# Editing a nanobody against a PIN family toxin

The target is a putative toxin-antitoxin system toxin component of the PIN family, from Eubacteriales.

Target sequence: MSKIKVVADTNIFINSWFSSNHFYCDAVIDLIDNKKIELVFSQDTIGELFYVVKNFVYHAFNDKQIQFEYMHMLSEIFFESSSVNTSKTECPKIKDSSDEMFLKTAIESNADYIVSDDKESGMHIVKLDSIKIVNSKQFVSMYERLCV

Starting nanobody, numbered sequentially rather than by an antibody scheme: DVQLVESGGGLVQPGGSLRLSCAASGRTFSTDAMGWFRQAPGKAREFVVAISSDGSTRDAVSLEGRFTISRDNAKNTVYLQINSLRPEDTAVYYCASSPYDVIHSSIFRYGIAYWGQGTLVTVSS

Predicted structure:
Amino acid sequence: MSKIKVVADTNIFINSWFSSNHFYCDAVIDLIDNKKIELVFSQDTIGELFYVVKNFVYHAFNDKQIQFEYMHMLSEIFFESSSVNTSKTECPKIKDSSDEMFLKTAIESNADYIVSDDKESGMHIVKLDSIKIVNSKQFVSMYERLCV
Amino acid sequence: DVQLVESGGGLVQPGGSLRLSCAASGRTFSTDAMGWFRQAPGKAREFVVAISSDGSTRDAVSLEGRFTISRDNAKNTVYLQINSLRPEDTAVYYCASSPYDVIHSSIFRYGIAYWGQGTLVTVSS
Repeated sequence: MSKIKVVADTNIFINSWFSSNHFYCDAVIDLIDNKKIELVFSQDTIGELFYVVKNFVYHAFNDKQIQFEYMHMLSEIFFESSSVNTSKTECPKIKDSSDEMFLKTAIESNADYIVSDDKESGMHIVKLDSIKIVNSKQFVSMYERLCV
Repeated sequence: DVQLVESGGGLVQPGGSLRLSCAASGRTFSTDAMGWFRQAPGKAREFVVAISSDGSTRDAVSLEGRFTISRDNAKNTVYLQINSLRPEDTAVYYCASSPYDVIHSSIFRYGIAYWGQGTLVTVSS
């Protein structure tokens, strides 16, 4: 069976790596790391993730070695993932236009899911053809039922 | 800087249980995060479970809680309890340590981590 193709909101990574008690974000990251799902980025989504992670590690750690390890880790994750060019991709407008890049990435890649815990972006009310927009809890529950 | 030696692998029947041990030597065990990974033939090495220096744990969602990690800092040893064994659990199990004391599988996979040589678990009827 082919892997489920997923676009993950930046905060899935941030909540898992830099916060505690985000069980469902941790579960999504585990699926990525264990190669159980196909993660997809665009130029915009990976760019935001690198920027945000850099800012978090700079403030979270005084040790340059661990700061560099997070950046290297993100580079490896990106290298192992799929990528698409969304420079010509259109998507429905949403309340938080800065999050339209996740819609564009999913549309361009024909992703199965967008996973986001951000209730305020307006993404969750958007209807896309075959693409489901879910939070991390919904995704994990759904994956467990579909699991191979 | 650190040596990890796994033990406790072997042949078990489906439905059985097994406890793996990983003895650590070298750098200070008590401040490291410790984890277990496994690799079935022809597959990528996958995360099983990890434990931080303060005892917080994180396990892979696909393993349905059948895998429990514990640590004994006095003995510099980490344990993996595997219950309700299934044929798909057949793999070489690896112990890992990370000096960063974080339990996210990404840091073990991609960052600086020390690995044992592995112990084979075979589950067959």

All structures and binding outcomes here come from prediction, not from measurement.

## 1. R to I at position 58

In this mutant, the predicted interaction with the target is greatly weakened. In the starting design, our first reference, binder R58 of CDR2 rests against target D26. With isoleucine, the binder cannot be placed reliably. A short hydrophobic group is probably a poor substitute for a positive charge beside an aspartate.

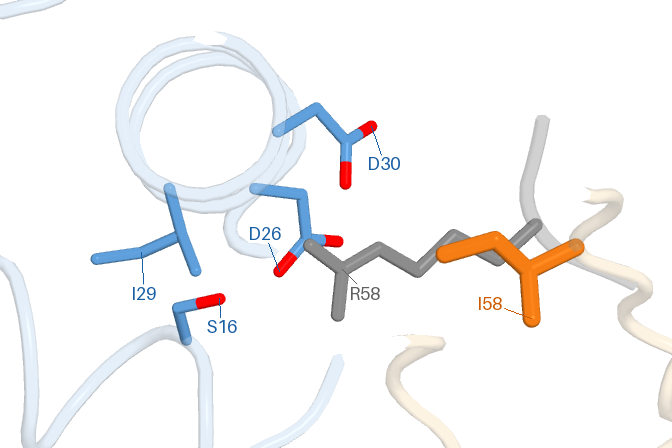
R to I at position 58, with the old side chain gray, the new one orange, and target S16, D26, I29 and D30 blue. Here and below, any dashes link polar atoms that lie close in one sampled model; the text counts only contacts that most of the models share.

## 2. R to W at position 58

Were the binder to take on tryptophan here, the expected result would be a large loss of binding. No dependable complex emerges. Tryptophan offers target D26 plenty of surface but no charge, which suggests that bulk cannot replace arginine.

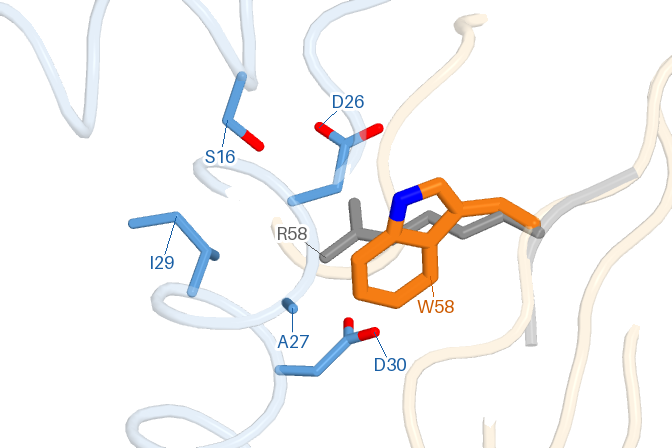
R to W at position 58, laid onto the reference pose, with target S16, D26, A27, I29 and D30.

## 3. I to L at position 112

This CDR3 edit gives a predicted affinity gain, and the mutant becomes the reference. Binder I112 hydrogen-bonds to target E69 through its backbone, whereas L112 only grazes that residue. Moving the side-chain branch away from the backbone may ease the loop's fit, but the contacts do not explain the gain.

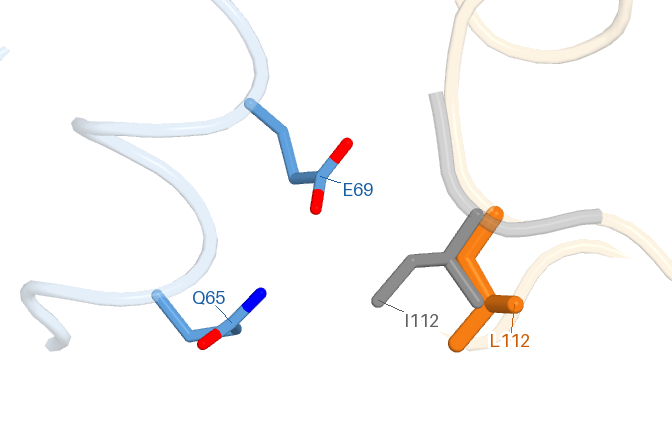
I to L at position 112, with target Q65 and E69.

## 4. S to R at position 106

The computed change in binding is a large decrease. Binder S106, in CDR3, hydrogen-bonds to target W17 and D33 and nestles against W17 and M73. Arginine could in principle pair with the aspartate, yet the mutant has no convincing docked position. The site probably needs something as small as serine.

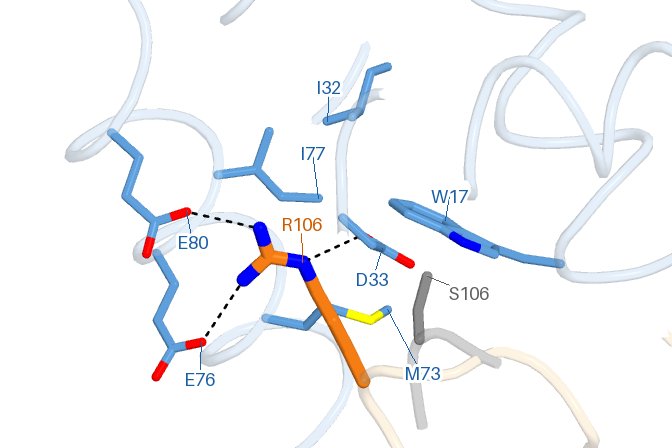
S to R at position 106, with target W17, I32, D33, M73, E76, I77 and E80.

## 5. Y to D at position 100

With this CDR3 edit, the modelled interaction is weakened. Binder Y100 lies across target Q65, I66 and E69. Aspartate keeps only the packing with I66 and brings a negative charge near E69. Elsewhere, some polar contacts form, but binder H104 lets go of target Y70. Lost surface and charge repulsion are plausible causes.

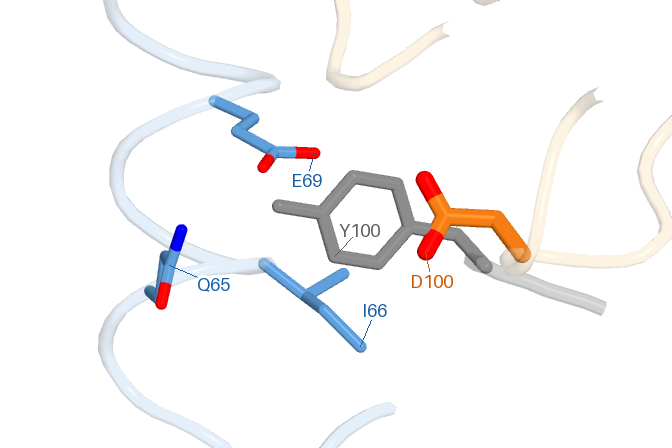
Y to D at position 100, with target Q65, I66 and E69.

## 6. R to I at position 58, alongside L112

Should the current reference take on isoleucine at 58, a severe loss of binding is predicted. Binder R58 now forms a salt bridge with target D26 and hydrogen-bonds to the backbone of target S16 and S19. Isoleucine's side chain can do neither, which may be why the complex is again uncertain.

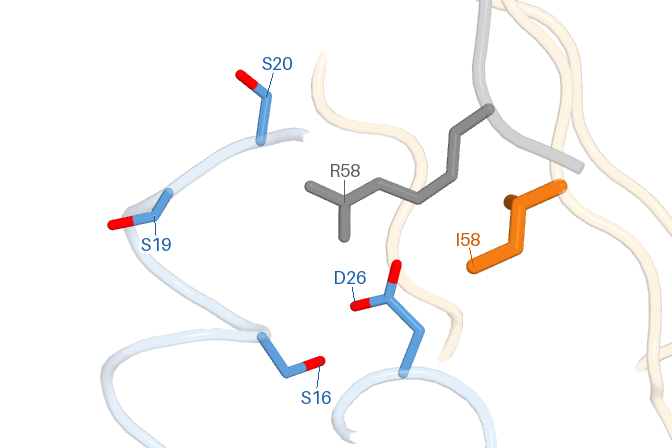
R to I at position 58, with target S16, S19, S20 and D26.

## 7. I to F at position 107

This CDR3 edit brings a gain in predicted affinity. Binder I107 only brushes target M73, while F107 sits against target I66, E69, Y70 and M73. A few other contacts shift, but the likeliest explanation is that the broad ring covers a largely hydrophobic helical patch that isoleucine hardly reaches. The reference now carries F107 and L112.

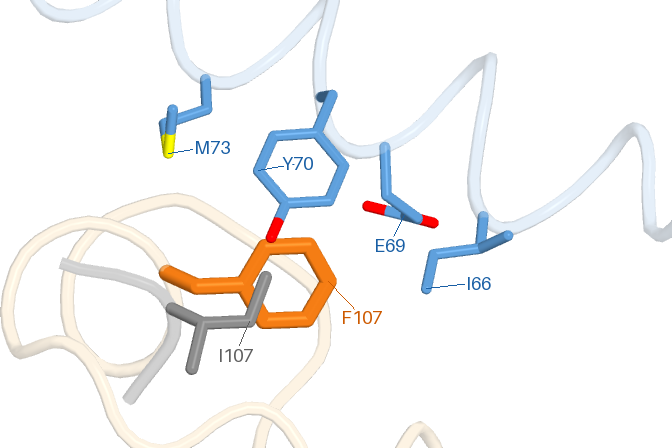
I to F at position 107, with target I66, E69, Y70 and M73.

## 8. P to S at position 99

The predicted effect on binding is a decrease. Neither residue at this CDR3 position touches the target steadily, yet binder H104, F107 and L112 lose packing with target M73, I66 and E69, respectively, while other contacts appear. Proline restricts the backbone, so it may help by holding the loop in shape.

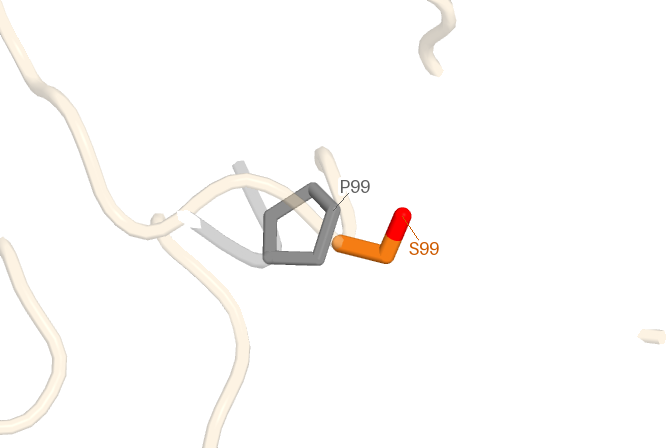
P to S at position 99, with no target residue near enough to draw.

## 9. G to T at position 111

In this mutant, the computed interaction is much weaker. Glycine and threonine at this CDR3 position both just skim target E69, so the local contact explains little. Among the changes farther off, binder H104 loses its hold on target Y70 and M73. Threonine may distort this version of the loop.

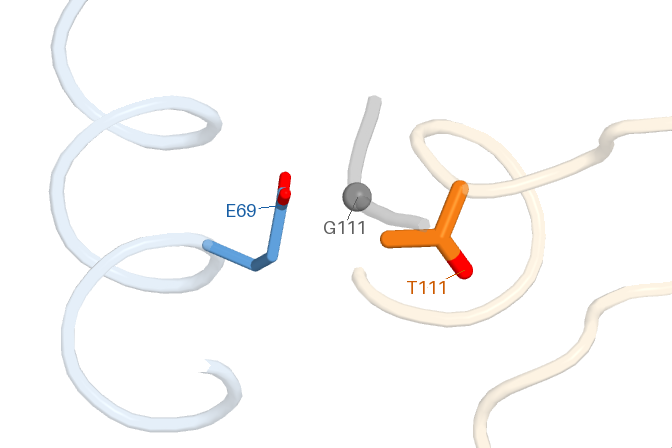
G to T at position 111, with target E69.

## 10. Edits at positions 104 to 107

Were the binder to take on H to E at position 104, S to H at 105, S to W at 106 and F to L at 107, predicted binding would fall sharply.

In the reference, these CDR3 residues hydrogen-bond to target W17, D33 and Y70 and cover the patch around M73. The mutant finds no trustworthy binding arrangement. Crowding where the serines sat is plausible, as is lost ring packing, but no single edit can be blamed.

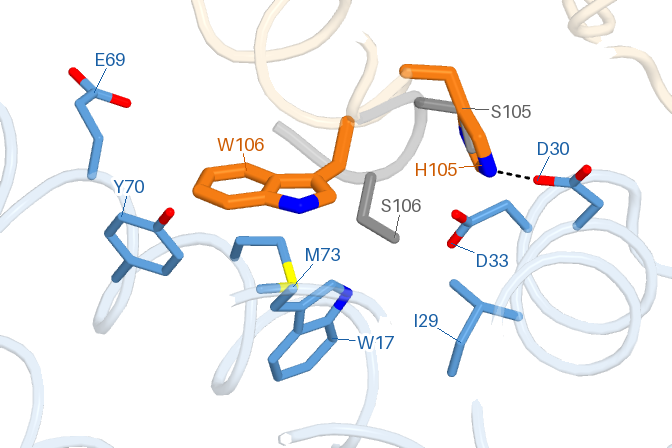
S to W at position 106 and S to H at position 105, with target W17, I29, D30, D33, E69, Y70 and M73.

## 11. Edits at positions 98 and 110 to 112

Combining S to G at position 98, Y to R at 110, G to T at 111 and L to V at 112 yields a predicted affinity gain. All four CDR3 edits enter the reference.

Binder Y110 hydrogen-bonds to target K35 and E80 and lies against M73, E76, I77 and E80. R110 keeps the packing with target M73 and E76 and forms salt bridges with E76 and E80, suiting this acidic helix. Binder T111 settles against target E69, V112 gives up leucine's contacts with that residue, and position 98 makes no lasting contact before or after.

The credit belongs to the group. Notice that T111, unfavorable alone, is accommodated here, so an edit's effect may depend on its neighbors.

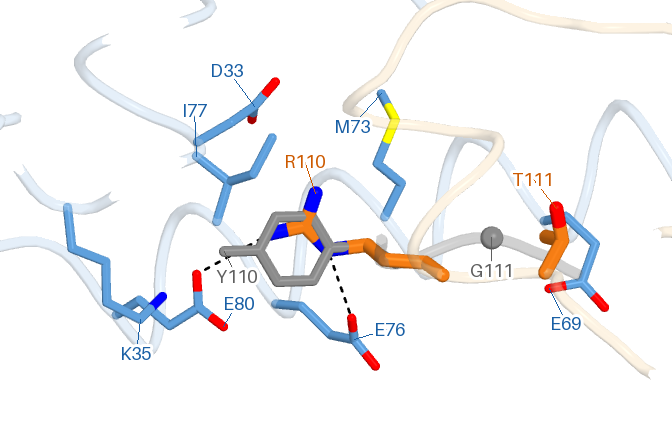
Y to R at position 110 and G to T at position 111, with target D33, K35, E69, M73, E76, I77 and E80.

## 12. Edits at positions 58, 107, 109 and 111

For R to H at position 58, F to L at 107, R to F at 109 and T to E at 111, the computed change in binding is a steep decrease.

No reliable complex results. The edits remove positive charges beside target D26 and D33, take the ring off the patch around target Y70, and put an acid where threonine met target E69. Any of these could contribute.

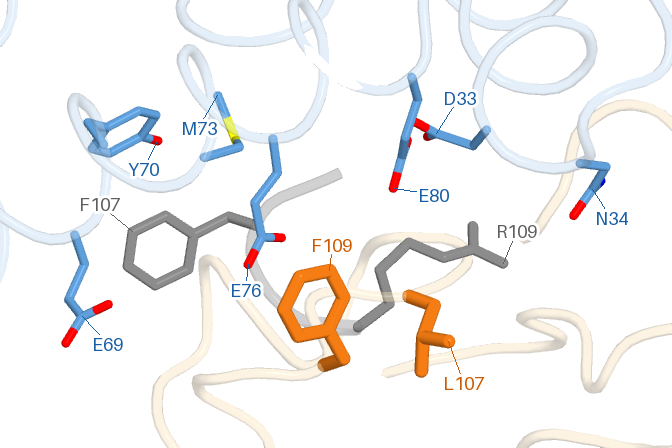
F to L at position 107 and R to F at position 109, laid onto the reference pose, with target D33, N34, E69, Y70, M73, E76 and E80.

## 13. R to K at position 58

In the lysine mutant, the predicted interaction is roughly preserved, and the reference keeps arginine. Binder K58 retains the salt bridge with target D26 but loses the hydrogen bond to the backbone of target S16. Set beside isoleucine and tryptophan, this points to a positive charge on a long side chain as the important feature.

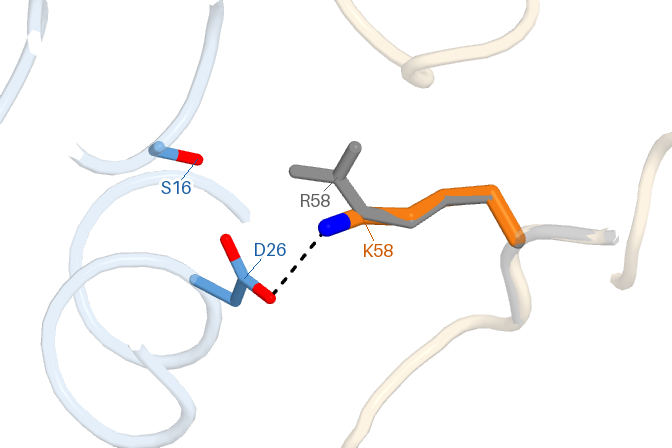
R to K at position 58, with target S16 and D26.

## 14. R to E at position 109

Glutamate at this CDR3 position would be expected to cause a large loss of binding. Binder R109 leans on target D33, whereas E109 has no stable partner. Binder S106 also parts from target W17, although R110 picks up contacts. Repulsion from the target's acidic surface may displace the loop.

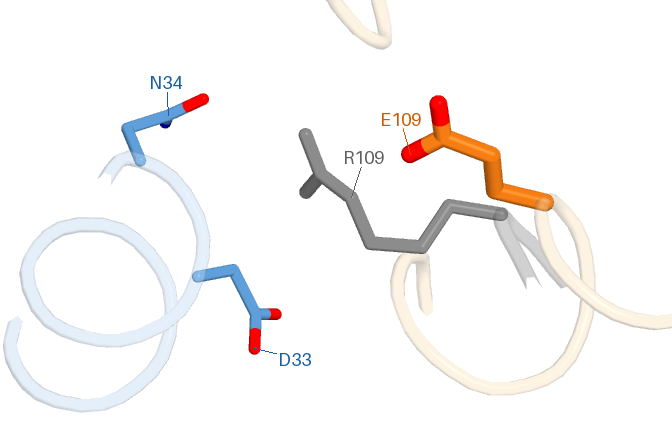
R to E at position 109, with target D33 and N34.

## 15. R to V at position 110

This edit leaves predicted affinity about level, and the reference stands. Binder V110 still lies against target M73 and E76, without arginine's salt bridges. Meanwhile, binder R58 shifts from target S16 and D26 to D30. The salt bridges at 110 therefore seem dispensable when the packing remains.

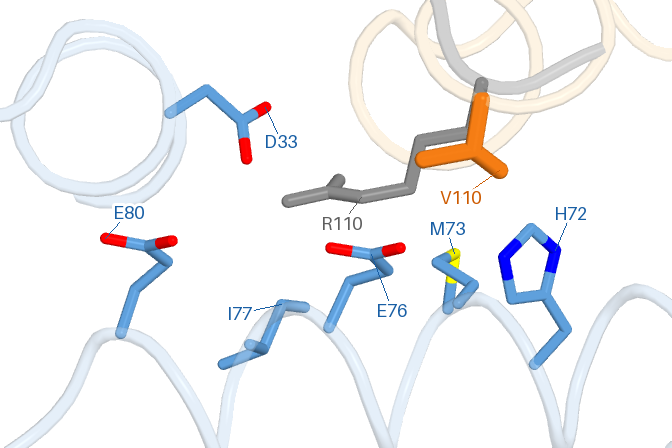
R to V at position 110, with target D33, H72, M73, E76, I77 and E80.

## 16. R to D at position 110

The modelled change in binding is a decrease. Binder D110 touches target M73 and hydrogen-bonds to its backbone and to H72, but loses E76 and E80 and sits near the like-charged E69. Since valine manages without salt bridges, repulsion or reduced packing is the likelier cause.

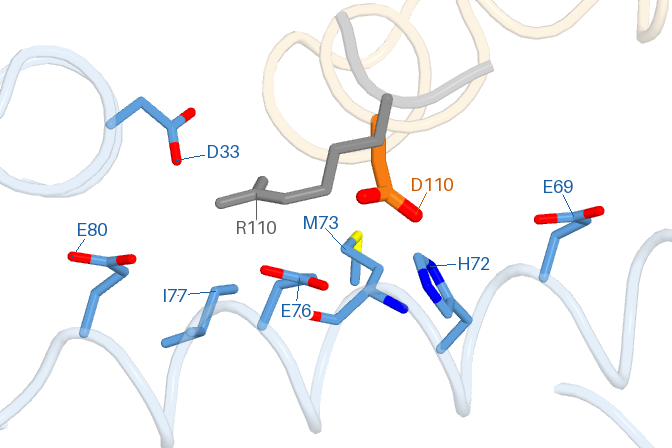
R to D at position 110, with target D33, E69, H72, M73, E76, I77 and E80.

## 17. S to E at position 105

In this CDR3 mutant, the predicted interaction is greatly weakened. Binder S105 hydrogen-bonds to target D33, while glutamate puts a negative charge beside both D30 and D33. Binder V61, S106 and R109 also lose contacts with these aspartates, as repulsion would lead us to expect.

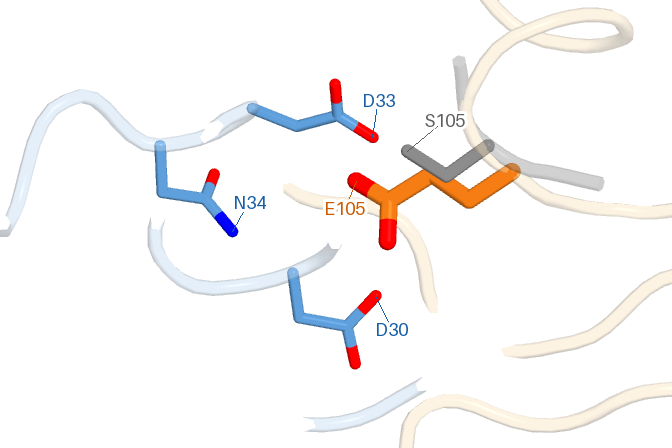
S to E at position 105, with target D30, D33 and N34.

## What this target wants from a binder

The best design is mutant 11, which has a confidently modelled interface and is predicted to bind far better than the start. It differs from the start by G98, F107, R110, T111 and V112.

Final sequence: DVQLVESGGGLVQPGGSLRLSCAASGRTFSTDAMGWFRQAPGKAREFVVAISSDGSTRDAVSLEGRFTISRDNAKNTVYLQINSLRPEDTAVYYCASGPYDVIHSSFFRRTVAYWGQGTLVTVSS

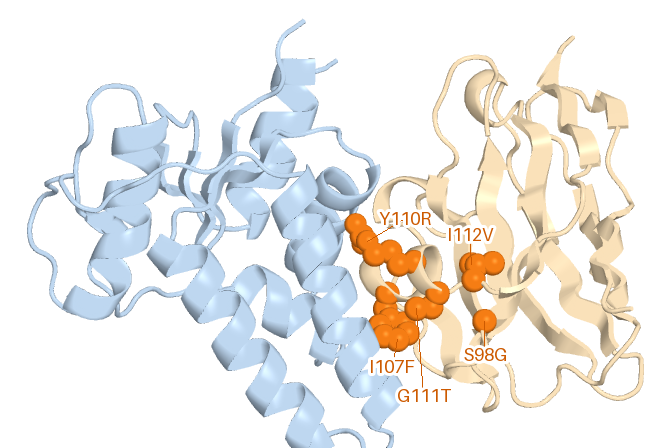
The final complex, with the target pale blue, the binder pale orange, and side chains that differ from the start as orange spheres.

Along the target's acidic stretch of D26, D30 and D33, the predictions favor arginine or lysine at binder position 58, arginine over glutamate at 109, and small hydrogen-bonding serines at 105 and 106. Binder framework residue V61 also rests on this stretch.

Along the target helix from Q65 to E80, they favor packing by rings: phenylalanine at binder position 107 and tyrosine at 100. Binder H104, never edited alone, spans target W17 and Y70. Position 110 accepts arginine or valine against target M73 and E76, and binder P99 appears to support the loop indirectly.

The predictions disfavor acidic side chains at binder positions 100, 105, 109 and 110, hydrophobic replacements at 58, and bulk at 106. They support threonine at 111 only together with its companion edits at 98, 110 and 112.